Substitutions in a nanobody directed at a bacterial phosphatase superfamily protein

The target is a bacterial member of the TLP18.3/Psb32/MOLO-1 phosphatase superfamily, possibly a single domain of it. The binding site is a mostly helical surface that mixes hydrophobic, polar and charged side chains.

Target sequence: MEWSVRQGAPAELWQALVREAAARVGEPLDEPRESYLVFVLLRHQRDEQLLARTQALEWLHAQALPGSERSDALRDVGDRCLLIAGLYPGLAERRRVSVDYFIELGRGAYLGVAEAGRSGYATLFERLAGSYRELVRTLRAVRREAAFDLLEPASAARH

Starting nanobody: QVQLVESGGGLVQAGGSLRLSCAASGFTLSDYDSGWYRQAPGKEREFVAAIISIDGDTYYADSVKGRFTISRDNAKNTVYLQMNSLKPEDTAVYYCAVNALRVGDDTSLLMYWGQGTQVTVSS

Both chains are numbered sequentially, without an antibody numbering scheme. Every structure here, and every gain, loss or neutral effect, is an estimate from computation rather than a measurement.

At the start, the nanobody's framework residues Y37 and F47 lie against the target helix bearing L60, H61 and Q63. From CDR1, D33 hydrogen bonds to target Y101, while CDR2 meets target A56, L57 and V97, and CDR3 reaches target W59, E104 and L105. Each design is made from the running best and compared with it.

The first design carries I54→Y in CDR2, and computed binding goes up. Like the isoleucine, the tyrosine rests against target V97 and Y101. Since the partners are unchanged, the gain may come from a flat aromatic ring fitting them better than a branched chain does. This design becomes the running best.

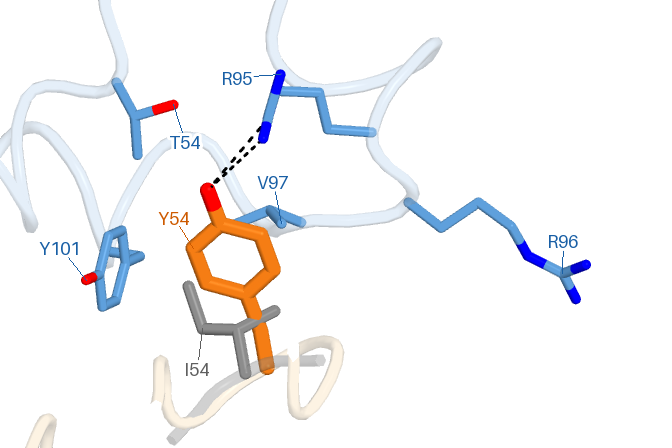
I54→Y near target R95, V97 and Y101, with the old side chain in gray, the new one in orange and target residues in blue. Throughout, dashed lines are the polar contacts of just the one model drawn; the text goes by what most predictions agree on, which may be fewer bonds.

With L101→I + S108→G + L110→K in CDR3, predicted affinity is higher. Nanobody residue 101 keeps its contact with target E104 but leaves W59 and G108. The lysine only grazes target W59, giving up the leucine's wider packing, and the glycine comes lightly against the helix around target E104. Meanwhile, nanobody L109 gains packing and a backbone-to-backbone hydrogen bond with E104. Glycine's flexibility may let the loop settle there, although no substitution can be credited alone. All three are carried forward.

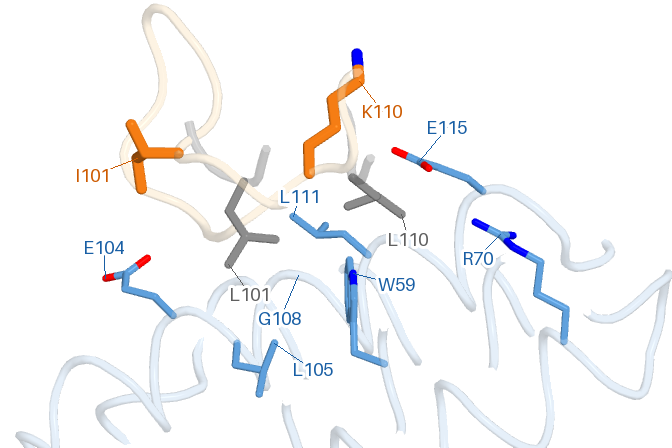
L110→K and L101→I, with target W59, E104, L105 and L111.

Next comes Y54→W, which is predicted to be harmful. The tryptophan keeps target V97 and Y101 and also reaches T54 and A56, so lost contacts do not explain the result. The larger ring may simply fit less comfortably. Tyrosine stays.

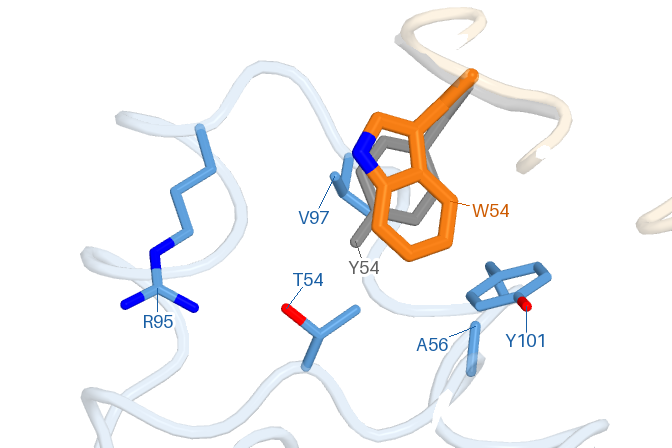
Y54→W among target T54, A56, V97 and Y101.

G108→P in CDR3 makes computed binding go down. The glycine lay lightly against the target, whereas the proline finds no lasting partner. Its neighbor, nanobody L109, loses the backbone bond to target E104 and the contact with L105, touching target G108 instead. Proline restricts the backbone and probably shifts this part of the loop.

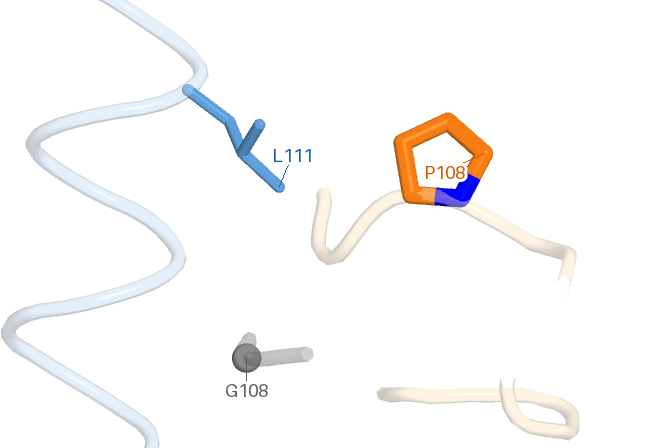
G108→P near target L111, with the old binder superimposed on the new pose.

For D106→G + G108→P + M111→I, all in CDR3, predicted affinity is much lower. The proline now touches target L111, but nanobody L109 again loses its backbone bond to E104. The isoleucine retains target W59 and Q63 without reaching L60 as methionine did, and the glycine removes a negative charge near target R107. New contacts elsewhere, with target L57, D100 and Y101, evidently do not compensate.

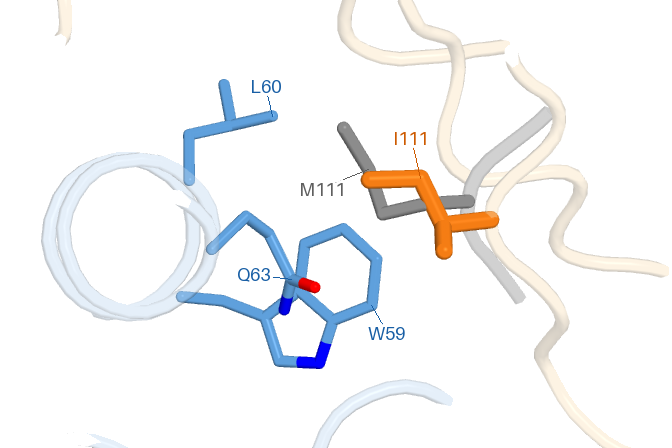
M111→I beside target W59, L60 and Q63.

The combination L29→V + G108→P + M111→I is predicted to be harmful. Residue 29 in CDR1 has no persistent target contact in either form. The proline and isoleucine behave as before, and the backbone bond to target E104 is again missing. The drop is smaller than in the previous design, which hints that nanobody D106 is worth keeping.

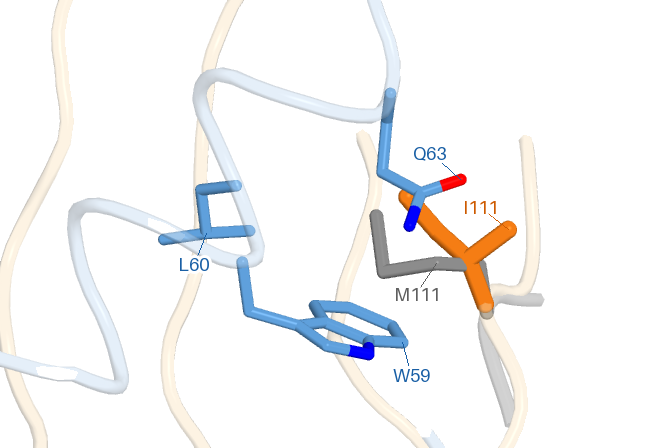
M111→I with target W59, L60 and Q63.

When CDR3 receives N99→S + R102→G + M111→L, computed binding goes down sharply. The serine still touches target W59 but lacks the asparagine's hydrogen bond to it. The glycine gives up the arginine's salt bridge to target E115 and its contact with L111, and the leucine falls short of target L60. Framework W113 also leaves target Q63. Any of these losses could contribute.

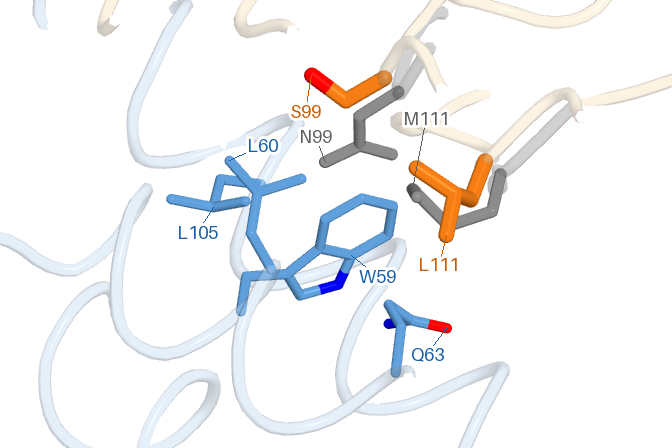
M111→L and N99→S, with target W59, L60, Q63 and L105.

Y54→H + Y59→F + T107→A gives a much lower predicted affinity. In CDR2, the histidine still meets target V97 and Y101, and the phenylalanine still meets L57. In CDR3, the alanine keeps only part of the threonine's already faint contact. The contacts account poorly for so large a drop, though histidine offers less hydrophobic surface and the other two substitutions each remove a hydroxyl.

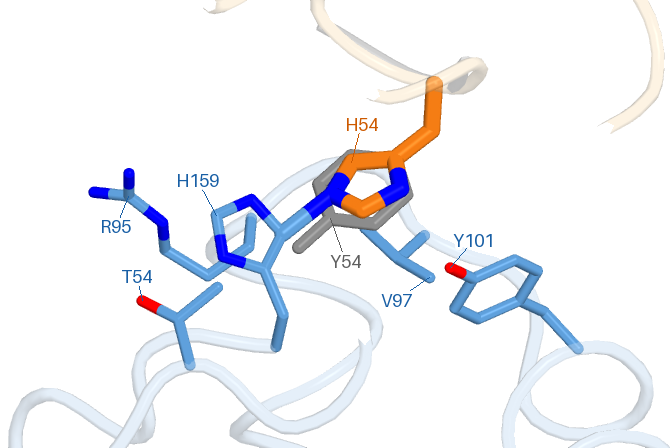
Y54→H near target T54, R95, V97 and Y101.

With S34→M + L109→S + M111→I, computed binding goes up. Residue 34 in CDR1 only brushes target L60 in either form, and I111 touches target W59 and Q63. The clearest change is at nanobody position 109, where serine keeps the backbone bond to target E104 and adds hydrogen bonds to W59 and the backbone of L105. A small polar side chain appears to tie the two target helices to CDR3, though it is not tested alone. Elsewhere, nanobody Y54 reaches target R95, nanobody Y59 hydrogen bonds to target T54, and framework E44 touches target P66. This is the new running best.

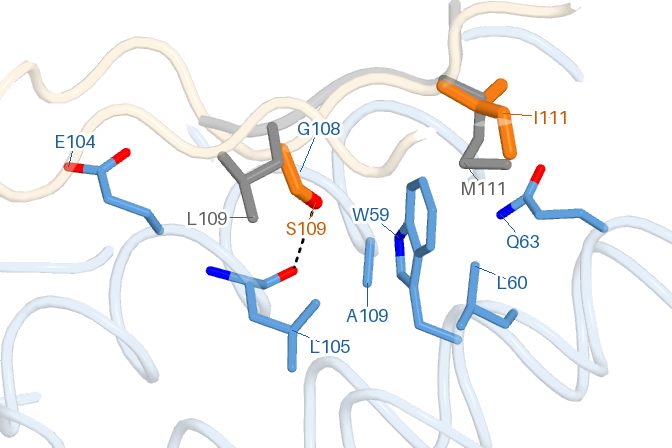
L109→S and M111→I, with target W59, Q63, E104 and L105.

L29→V + D105→G + G108→P is predicted to be harmless, with no clear gain either. Nanobody residue 29 remains out of contact, and D105 had only skimmed target E104. The proline trades the glycine's backbone hydrogen bond to E104 for packing against target R107 and L111, while nanobody D106 loses its own backbone bond to E104. Removing an aspartate near that glutamate, or adding flexibility, may offset these losses. The running best is unchanged.

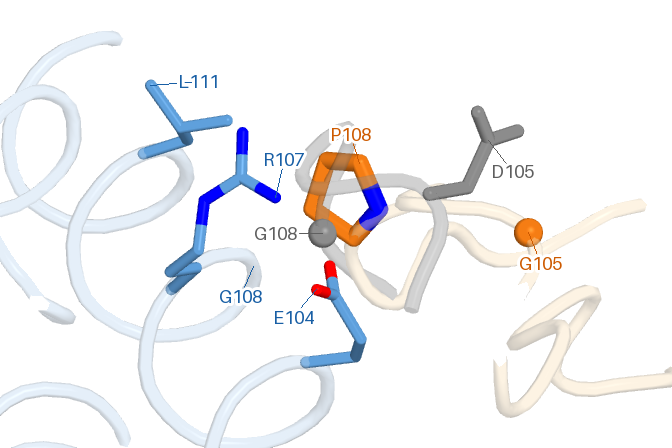
G108→P and D105→G near target E104, R107 and L111.

For D33→T + Y54→S + T107→S, predicted affinity is far lower, and the complex cannot be modelled reliably. In the running best, nanobody D33 hydrogen bonds to target Y101, Y54 covers target R95, V97 and Y101, and the backbone of T107 bonds to target E104. Altering both partners of Y101 at once is a plausible cause, but the new contacts are unknown.

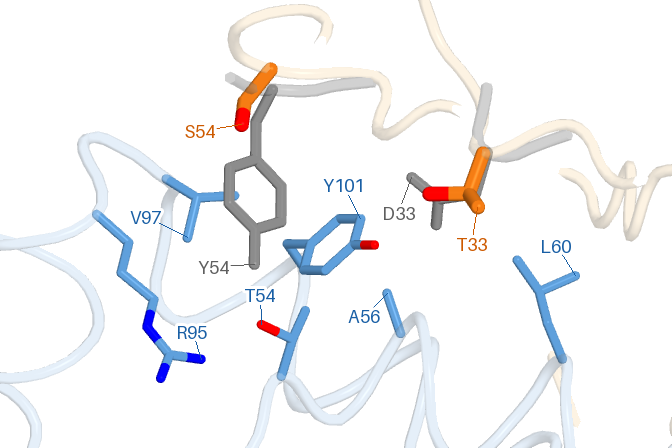
Y54→S and D33→T near target R95, V97 and Y101, with the variant placed on the earlier design's pose.

I52→T + D106→E + T107→E is predicted to be very harmful, and again no dependable binding geometry emerges. Nanobody I52 had supplied a hydrophobic contact to target A56. Nanobody D106 had formed salt bridges with target R107 and R133 while sitting close to the like charge of E104. Lengthening that side chain and adding another acid beside it may increase repulsion from E104.

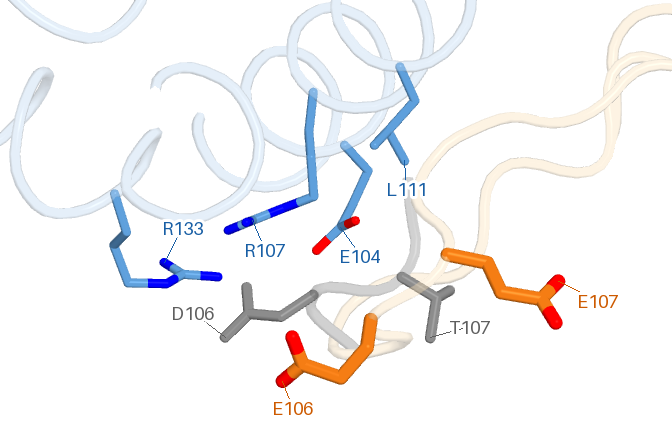
D106→E and T107→E near target E104, R107 and R133, with the variant placed on the earlier design's pose.

After I101→L + K110→P + I111→L, computed binding goes down steeply, leaving the nanobody's placement uncertain. Its I101 had nestled against target Y101, E104 and L105, and its I111 against W59 and Q63. K110 made little contact, but proline there could distort the backbone next to nanobody S109. The two leucines, with their different branching, may also contribute.

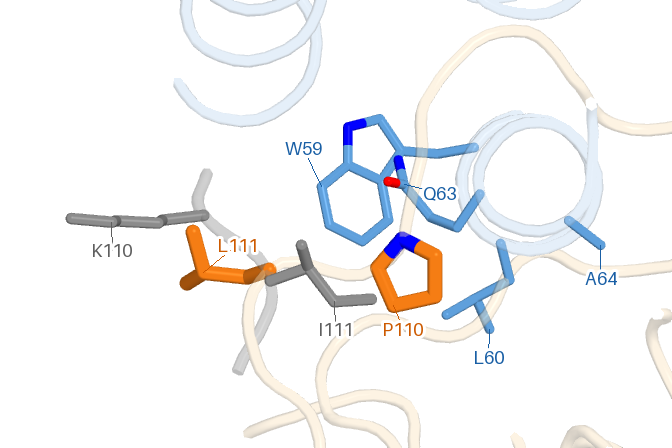
I111→L and K110→P near target W59, L60 and Q63, with the variant placed on the earlier design's pose.

G108→P alone, now in the background containing S109, yields a lower predicted affinity. Proline has no amide hydrogen to donate, and the backbone bonds from nanobody residues 108 and 106 to target E104 both disappear. Nanobody D106 also stops packing against target R107, and the proline's contact with target L111 seems a poor exchange. The earlier neutral result therefore probably depended on the accompanying substitutions.

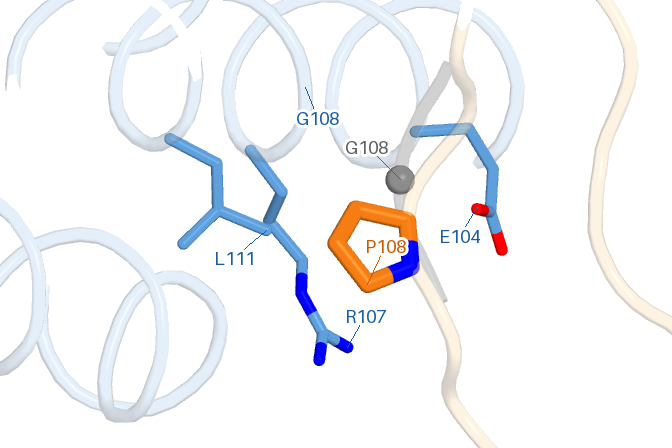
G108→P beside target E104, R107, G108 and L111.

N99→W + G104→R + K110→Y is predicted to be strongly harmful and gives no trustworthy model of the complex. Nanobody N99 had rested against target W59, with K110 at its edge, while G104 lay near target D100, E104 and R133. All three replacements add bulk to CDR3, so crowding is a reasonable, unconfirmed explanation.

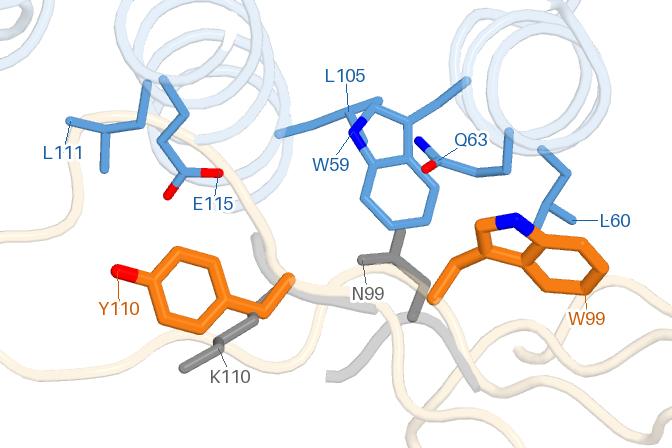
N99→W and K110→Y near target W59, L60 and L105, with the variant placed on the earlier design's pose.

With Y54→W + Y59→F + G108→R, computed binding goes down a long way. The tryptophan keeps target V97 and Y101 but loses R95. The phenylalanine keeps target L57 but has no hydroxyl to bond to T54. The arginine forfeits the glycine's backbone bond to target E104 and finds no stable contact. Nanobody R102 gains a salt bridge to E104, but V103 leaves target D100 and Y101. Of these substitutions, only Y54→W is also tested alone, where it is likewise predicted to be harmful.

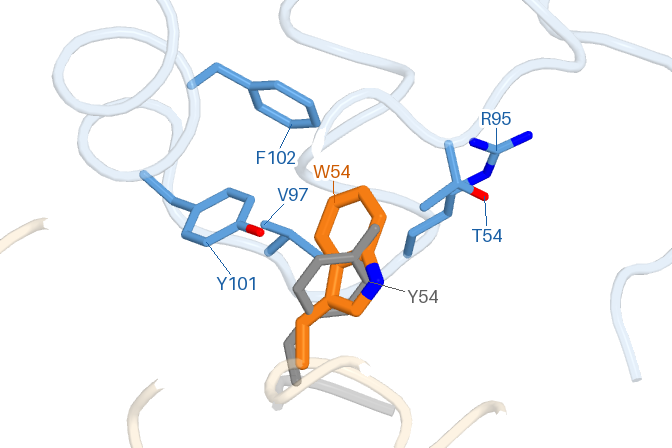
Y54→W with target T54, R95, V97 and Y101.

The best design overall thus combines S34→M + I54→Y + L101→I + S108→G + L109→S + L110→K + M111→I. Its predicted affinity is much higher than that of the starting nanobody, and its interface is modelled with confidence.

Final nanobody: QVQLVESGGGLVQAGGSLRLSCAASGFTLSDYDMGWYRQAPGKEREFVAAIISYDGDTYYADSVKGRFTISRDNAKNTVYLQMNSLKPEDTAVYYCAVNAIRVGDDTGSKIYWGQGTQVTVSS

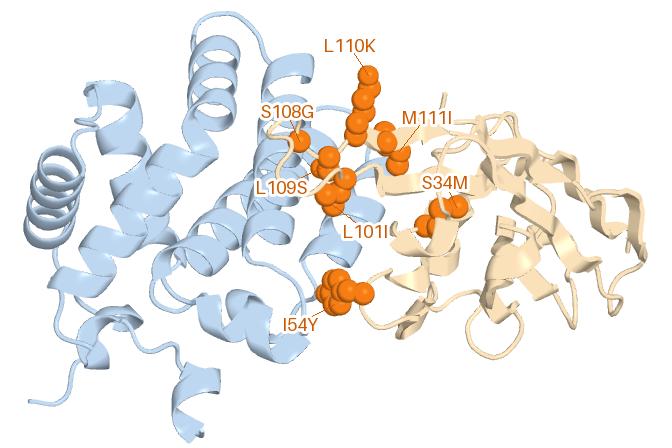
The whole final complex, with the target in pale blue, the nanobody in pale orange and side chains that differ from the start as orange spheres.

For this target, the predictions favor a CDR3 that hydrogen bonds to E104 through the backbone of nanobody residues 106 to 109. That stretch works best with aspartate at 106 facing target R107 and R133, glycine at 108, and serine at 109 bonding to target W59 and L105. Isoleucines at nanobody positions 101 and 111 provide hydrophobic packing on either side, although these CDR3 preferences mostly come from grouped substitutions.

The best-isolated side-chain preference is tyrosine at nanobody position 54, over target R95, V97 and Y101, where it is predicted to outperform both isoleucine and tryptophan. The favored design also keeps nanobody D33 and Y59 as hydrogen-bond partners for target Y101 and T54, and I52 against target A56. Its framework aromatics Y37, F47 and W113, never varied here, cover the helix from target L57 to A64. The predictions argue against proline at nanobody position 108 and, less directly, against proline at 110, added bulk at 99 and 104, and extra negative charge near target E104.